Biochemist: The target comes from an iron-containing alcohol dehydrogenase of Sulfolobus acidocaldarius: MEIKEHIINLPKHIYTGYGILDNFRNYLQTLNLPQPFLVITGPVIHQEIFSKRIEEHIKDFKYEVVIVNKSDLSEAEKVEDIARQKGIKTILGVGGGTVIDIAKFTAYKIDLSLIHI

The starting binder is a nanobody: QVQLQESGGGLVMTGGSLRLSCAVSGRTSSLAIMAWFRQAPGKEREFVSGMELYSGKTYSADSVKDRFTISRDKTKNTVYLQMNSLKPEDTAVYYCAASLTFNPQGLPKADRYKYWGQGTQVTVSS

Modelled complex:
């Protein structure tokens, strides 16, 4: 039995399942959002989800990864500075509360599209 | 705001071993990756080995992957490069580098690293 979760709710919760990651590359190609992406993730989600299940599927996209540990203003300003310095065109948030807070702040502050997984 | 200081360089005979250390200070919690580069006289800096700090995943240049090992002591904020079976062509200034972001395909590229140490000389004699 295979459980599939195909829901990506912007700006809402991301439901993840085995089948979602199998189609992730195609999903990004269909969206055709401008690159490069800034992938915002947390330490645990980076190790357990991004590195193991997502990275291979997006290796052909232009992206940078930043790890965030807490949801405060200094962390948000750091991420905003990185996004401006790297010429980021789309925010990709991978993770829960801390990640989504930073991703939404950054996307609103510099007027970028947001994908939340 | 991040400072890197290498140590452990020196003179060693062919076939010998040496361990380099990179002490990291300042706002270290935001670092995503650390790497070692080296530069021989008249050559460009080249990638030696790197580590994703949160996953522990490591990468090494083909020329050193069976001889050099990158490791980290998180409690001391120190990254190491263990160099075994040293050869004269390993002679270079070795640099520690760090970045707030990473992309796995970009790891070998020096221009993607924001913070650099001063370098430590390694000389391998015949």
């Amino acid at each position: 039995m295979e459980i599939k979760e195909h829901i990506i709710n912007l700006p809402k919760h991301i439901y993840t399942g085995y089948g979602i990651l199998d189609n992730f590359r195609n999903y990004l190609q269909t969206l055709n959002l401008p690159q490069p992406f800034l992938v915002i993730t947390g330490p645990v989600i980076h190790q357990e989800i991004f590195s193991k299940r997502i990275e291979e599927h997006i290796k052909d996209f232009k992206y940078e990864v930043v790890i965030v540990n807490k949801s405060d203003l200094s962390e948000a300003e750091k991420v905003e500075d990185i996004a401006r310095q790297k010429g980021i065109k789309t925010i990709l948030g991978v993770g829960g509360g801390t990640v989504i807070d930073i991703a939404k702040f950054t996307a609103y502050k510099i007027d970028l599209s947001l994908i939340h997984i | 705001q991040v400072q890197l200081q290498e140590s452990g360089g020196g003179l060693v005979m062919t076939g010998g071993s040496l361990r380099l250390s990179c002490a990291v200070s300042g706002r270290t919690s935001s670092l995503a990756i650390m790497a070692w580069f080296r530069q021989a006289p008249g050559k460009e800096r080249e990638f030696v080995s790197g580590m994703e700090l949160y996953s522990g995943k490591t990468y090494s240049a083909d020329s050193v992957k069976d001889r050099f090992t990158i490791s980290r002591d998180k409690t001391k904020n120190t990254v190491y490069l263990q160099m075994n079976s040293l050869k004269p062509e390993d002679t270079a200034v070795y640099y520690c580098a760090a970045s707030l972001t990473f992309n796995p395909q970009g790891l070998p590229k020096a221009d993607r690293y924001k913070y650099w140490g001063q370098g430590t000389q390694v000389t391998v004699s015949s």

Where do they meet?

Structural biologist: All structures and binding effects here are computed, not measured. Numbering is sequential along each chain. CDR3 runs along target strand Y63 to I67, with binder F102 pairing backbones with target V65. CDR2 lies by target P43 and H46, and CDR1 reaches target K78.

Biochemist: What happens in round 1, with T101->I and P104->I?

Structural biologist: In CDR3, T101 hydrogen-bonds to target E64 and touches V65 and I82, while binder P104 rests against target E55 and Y63. The variant ranks worse and cannot be placed reliably. Losing the threonine hydroxyl may contribute.

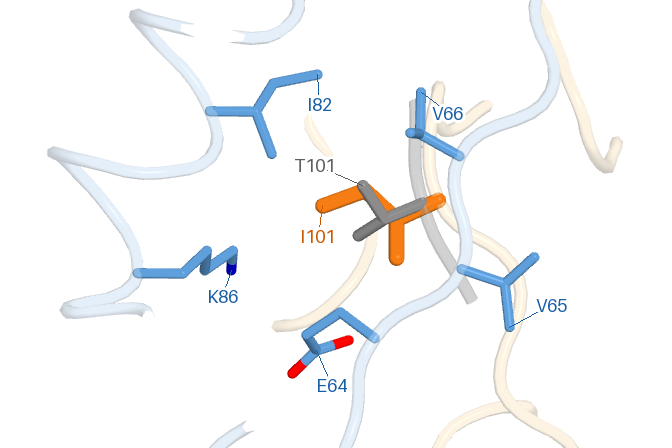
T101->I is shown with the old side chain gray, the new one orange, and target residues including E64, V65 and I82 blue. In every panel, a dashed line is a polar contact in that particular model; the text goes by what most predictions agree on, which may be fewer bonds.

Biochemist: And round 2, P104->R with G106->R?

Structural biologist: The proline meets target E55 and Y63; the glycine has no lasting partner. The predicted gain is large, and this becomes the parent sequence. R104 forms a salt bridge with target E55 and a hydrogen bond with S51, while binder R106 stays free. Binder E52 loses its bond to target H46 but also its unfavorable closeness to E55. Better charge matching probably helps, though neither substitution is isolated.

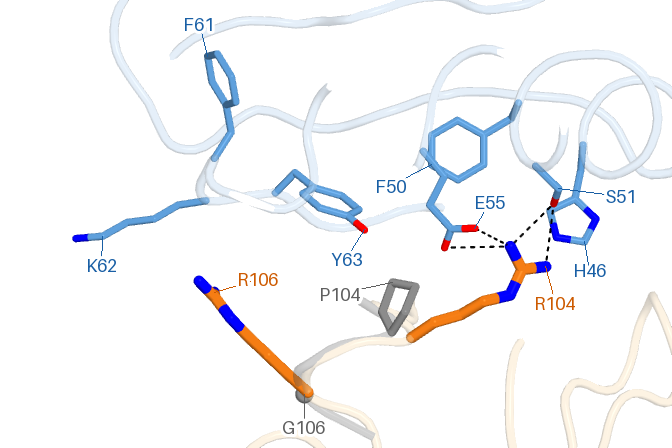
P104->R and G106->R appear with target S51, E55 and Y63.

Biochemist: Round 3 brings S30->Y, N103->T and R112->I.

Structural biologist: S30 grazes target K78, N103 hydrogen-bonds to the backbone and side chain of target Y63, and R112 pairs with target E64. The modelled interaction gets much weaker. Y30 gains a bond to target E75, but T103 keeps only the backbone bond of the two, and I112 merely brushes target K86. Binder R106 takes over the salt bridge, so the contacts explain the drop only partly.

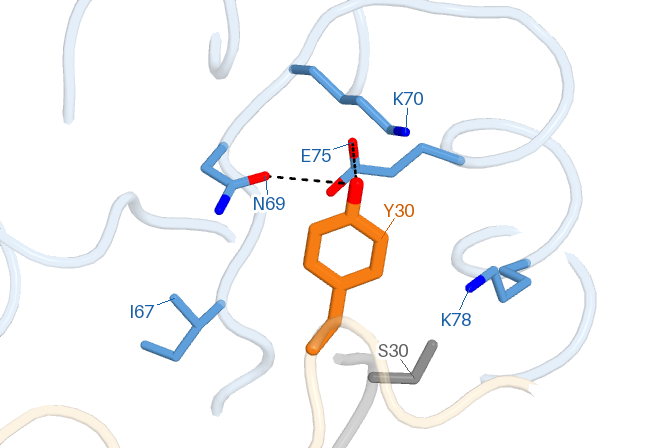
S30->Y is drawn beside target E75 and K78.

Biochemist: What about T101->I, N103->E and R104->H in round 4?

Structural biologist: These CDR3 residues bond to target E64, Y63, and S51 and E55, respectively. The result is a far poorer predicted binder, with no dependable placement. Plausibly, it suffers from losing a hydroxyl and a positive charge while adding an acid near target glutamates.

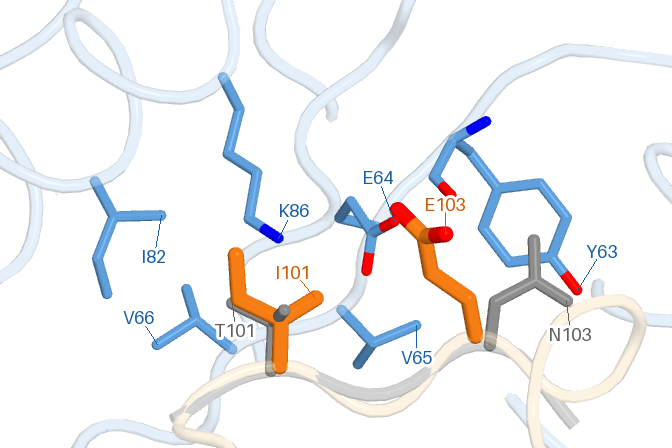
T101->I and N103->E are overlaid on the parent's pose near target Y63, E64 and V65.

Biochemist: Round 5 has S55->D, F102->M and N103->D.

Structural biologist: S55, in CDR2, touches target Q47, F102 lies against target V65 and I67, and N103 holds target Y63. These substitutions are expected to reduce affinity sharply, and the binding geometry is uncertain. The missing ring or the added negative charges could be responsible.

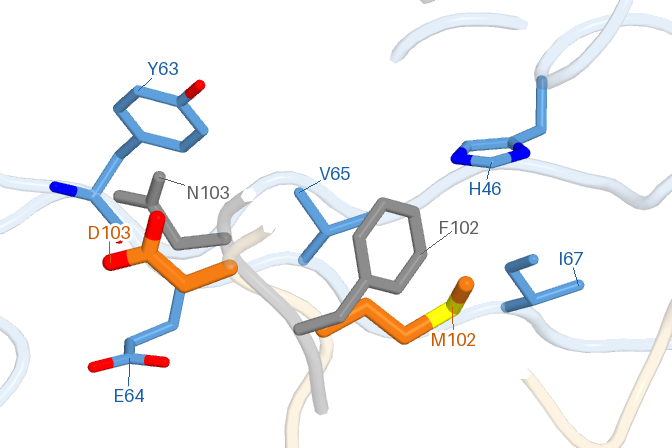
F102->M and N103->D are shown along target Y63, E64, V65 and I67.

Biochemist: How do Q105->Y and R106->G fare in round 6?

Structural biologist: Q105 leans on target K59, and R106 has no regular contact. There is a predicted loss. Y105 touches target E55 as well as K59, and the glycine remains unengaged, so the contacts offer no clear explanation.

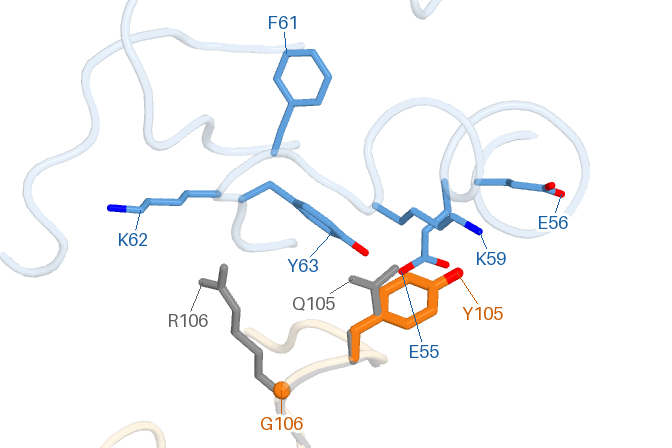
Q105->Y and R106->G appear with target E55 and K59.

Biochemist: Round 7 combines R27->H, F102->W and N103->V.

Structural biologist: R27, in CDR1, skims target S74; the other two sit on the target strand at V65, I67 and Y63. This ranks far worse, without a trustworthy pose. Tryptophan may be too bulky here, and valine's side chain cannot hydrogen-bond.

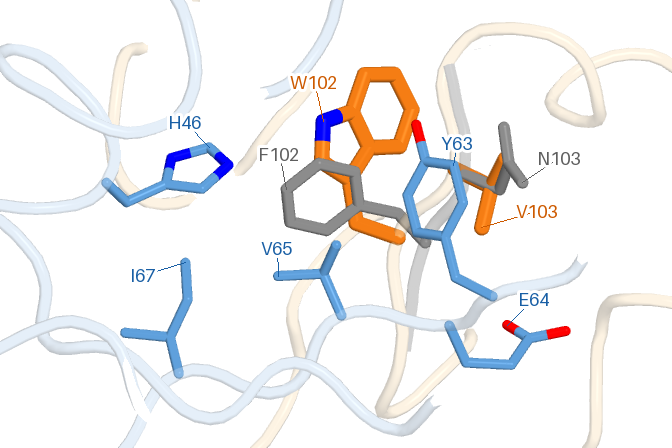
F102->W and N103->V are drawn with target Y63, V65 and I67.

Biochemist: And A32->F, R112->A and K114->D in round 8?

Structural biologist: A32, in CDR1, has no stable contact, R112 pairs with target E64, and K114 just reaches target Q85. The set is expected to enhance affinity and joins the parent sequence. F32 covers target H46, V65, V66 and I67, although binder F102 loses its packing there. D114 forms a salt bridge with target K86, and R106 replaces R112 at target E64. Covering that largely hydrophobic patch is a plausible benefit, but the three substitutions share the credit.

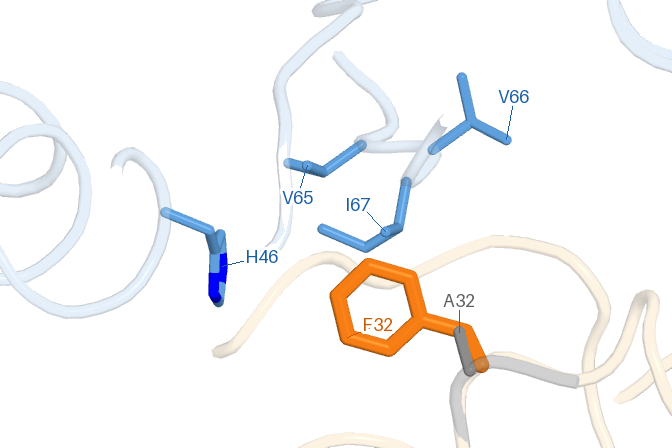
A32->F is shown facing target H46, V65, V66 and I67.

Biochemist: Round 9 makes F32->Y, E52->T and D114->Q.

Structural biologist: F32 occupies that patch, E52 lightly touches target H46, and D114 pairs with target K86. The predicted loss is large, and no convincing arrangement emerges. Burying a tyrosine hydroxyl could be costly, as could removing the two acids.

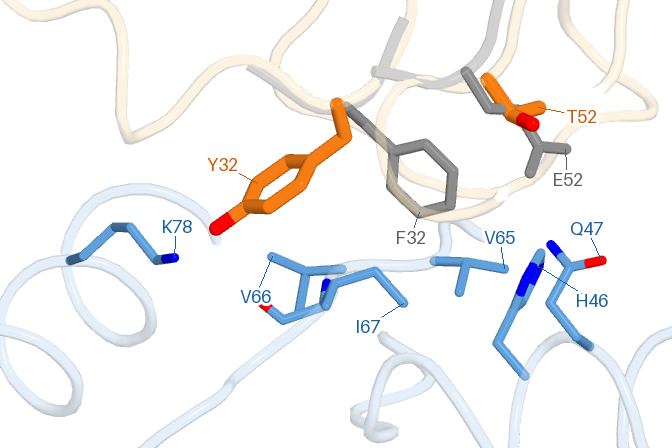
F32->Y and E52->T are overlaid on the parent's pose near target H46, V65 and I67.

Biochemist: What do S30->R, F32->L and D114->E do in round 10?

Structural biologist: The old residues meet target K78, the hydrophobic patch and K86, respectively. The variant ranks much worse. R30 pairs with target E75 but approaches the positive K78, L32 scarcely reaches the patch, and E114 preserves the salt bridge. Poorer filling and charge repulsion are likely causes.

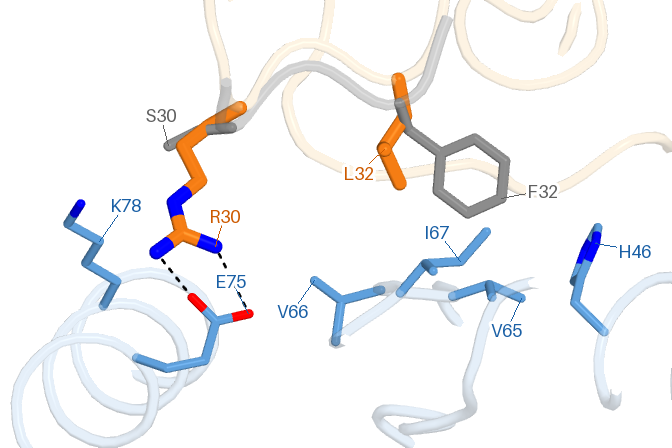
F32->L and S30->R appear with target V65, I67, E75 and K78.

Biochemist: Round 11 is S55->T, R104->L and Q105->P.

Structural biologist: S55 touches target Q47, R104 lies against target E55, and Q105 bonds to the backbone of target K59. Modelled binding gets far weaker, leaving the pose unresolved. Leucine cannot complement the glutamate's charge, and proline may distort the loop while removing a hydrogen-bond donor.

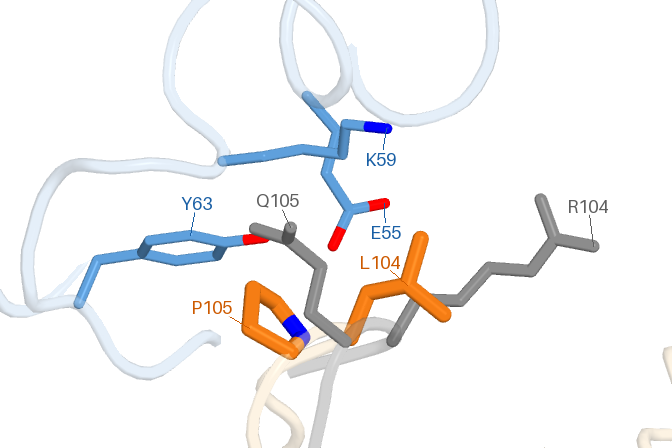
Q105->P and R104->L are drawn near target E55, K59 and Y63.

Biochemist: How about S30->H, N103->Y and R104->Y in round 12?

Structural biologist: Their partners in the parent are target K78, Y63 and E55, respectively. This is a much poorer predicted binder, whose position is uncertain. Two adjacent tyrosines might crowd the target strand.

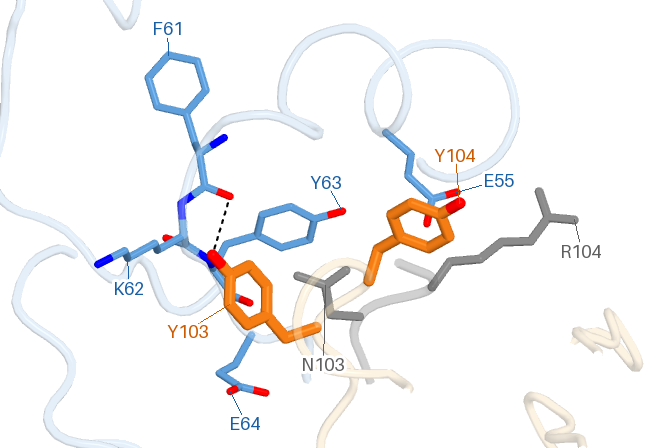
N103->Y and R104->Y are shown beside target E55, Y63 and E64.

Biochemist: Round 13 pairs S55->T with A110->V.

Structural biologist: S55 contacts target Q47, while A110, in CDR3, has no consistent partner. The pair ranks worse. T55 keeps its contact and V110 gains none. Elsewhere, binder E52 bonds to target H46 and T101 meets target I82, so the contacts do not account for the loss.

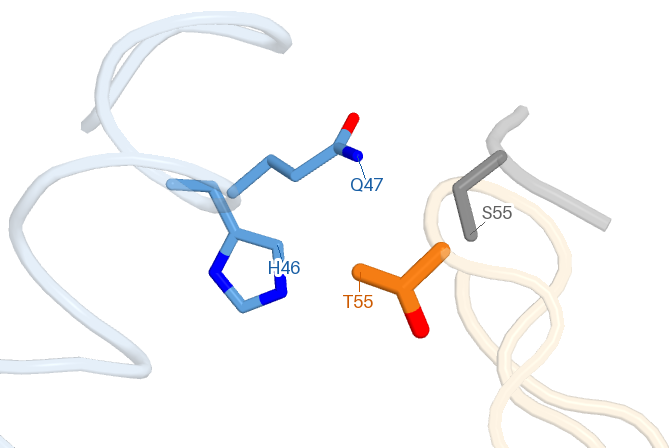
S55->T appears with target H46 and Q47.

Biochemist: And round 14, with E52->D, S55->T and N103->S?

Structural biologist: E52 grazes target H46, S55 touches target Q47, and N103 bonds to the backbone of target Y63. The modelled interaction gets stronger, and all three carry forward. D52 hydrogen-bonds to target H46, T55 stays on target Q47, and S103 keeps the backbone bond while touching target E64. Binder Y54 gains a backbone bond to target Q47, though D114 loses its salt bridge and R104 leaves target E55. The shorter side chains at binder positions 52 and 103 may let the loops settle better.

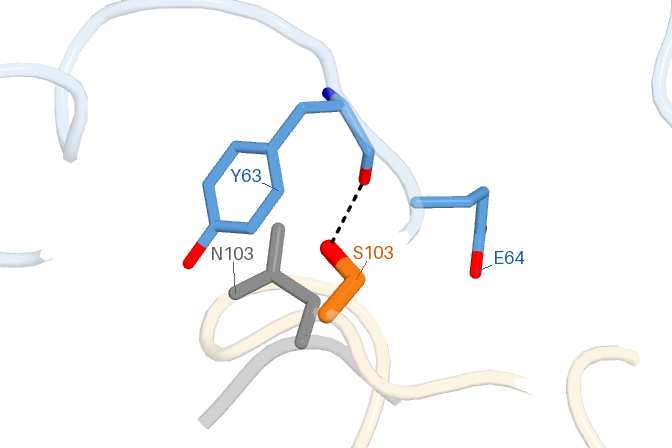
N103->S is drawn against target Y63 and E64.

Biochemist: Round 15 introduces T55->Y, S103->F and R104->V.

Structural biologist: T55 rests on target Q47, and both CDR3 residues hydrogen-bond with target Y63. The outcome is a predicted loss, with a shifted pose. Y55 spreads over target P43, H46, Q47 and I67, but F103 and V104 make no lasting contact. Binder F32 loses part of its patch, and D52 its bond. The new contacts apparently fail to offset these losses.

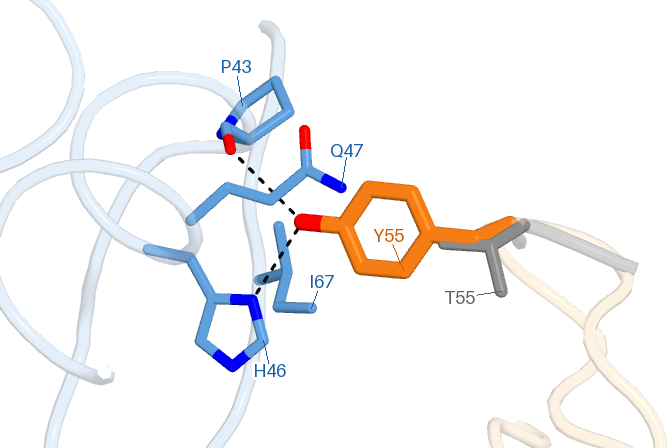
T55->Y is shown near target P43, H46, Q47 and I67, with the parent overlaid on the new pose.

Biochemist: Which design comes out best overall?

Structural biologist: The round 14 design, which ranks far better than the start: QVQLQESGGGLVMTGGSLRLSCAVSGRTSSLFIMAWFRQAPGKEREFVSGMDLYTGKTYSADSVKDRFTISRDKTKNTVYLQMNSLKPEDTAVYYCAASLTFSRQRLPKADAYDYWGQGTQVTVSS

It carries A32->F, E52->D, S55->T, N103->S, P104->R, G106->R, R112->A and K114->D, and its interface is predicted with confidence.

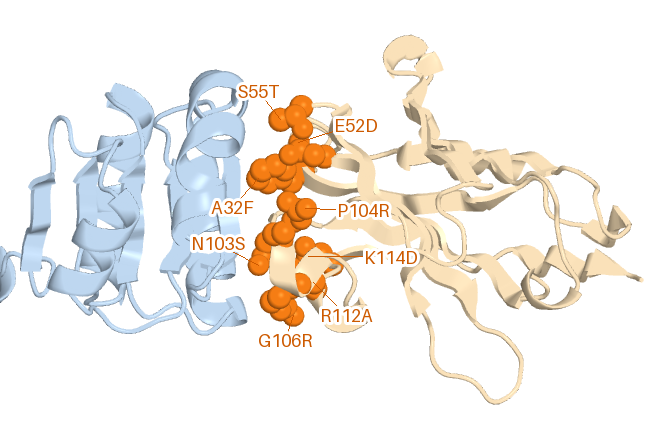
The final complex has the target pale blue, the binder pale orange, and side chains that differ from the start as orange spheres.

Biochemist: So what does this target want from a binder?

Structural biologist: The predictions favor a CDR3 hydrogen-bonded along the target strand: T101 to target E64, F102 backbone to backbone with target V65, and a small polar residue at 103, serine or asparagine, to the backbone of target Y63. Binder Q105 adds bonds to the backbone of target K59 and F61. Arginines at binder 104 and 106 suit the acidic surroundings, with R106 pairing with target E64.

They also favor phenylalanine at binder 32 over the hydrophobic patch, Y54 against target P43 and I67, L100 on target I82, and a short acid at 52 for target H46.

They disfavor acidic, aromatic or beta-branched residues at binder 103, isoleucine at 101, and the replacements tried for F32, F102 and R104. Because every round changes several residues, these preferences remain inferences from combinations.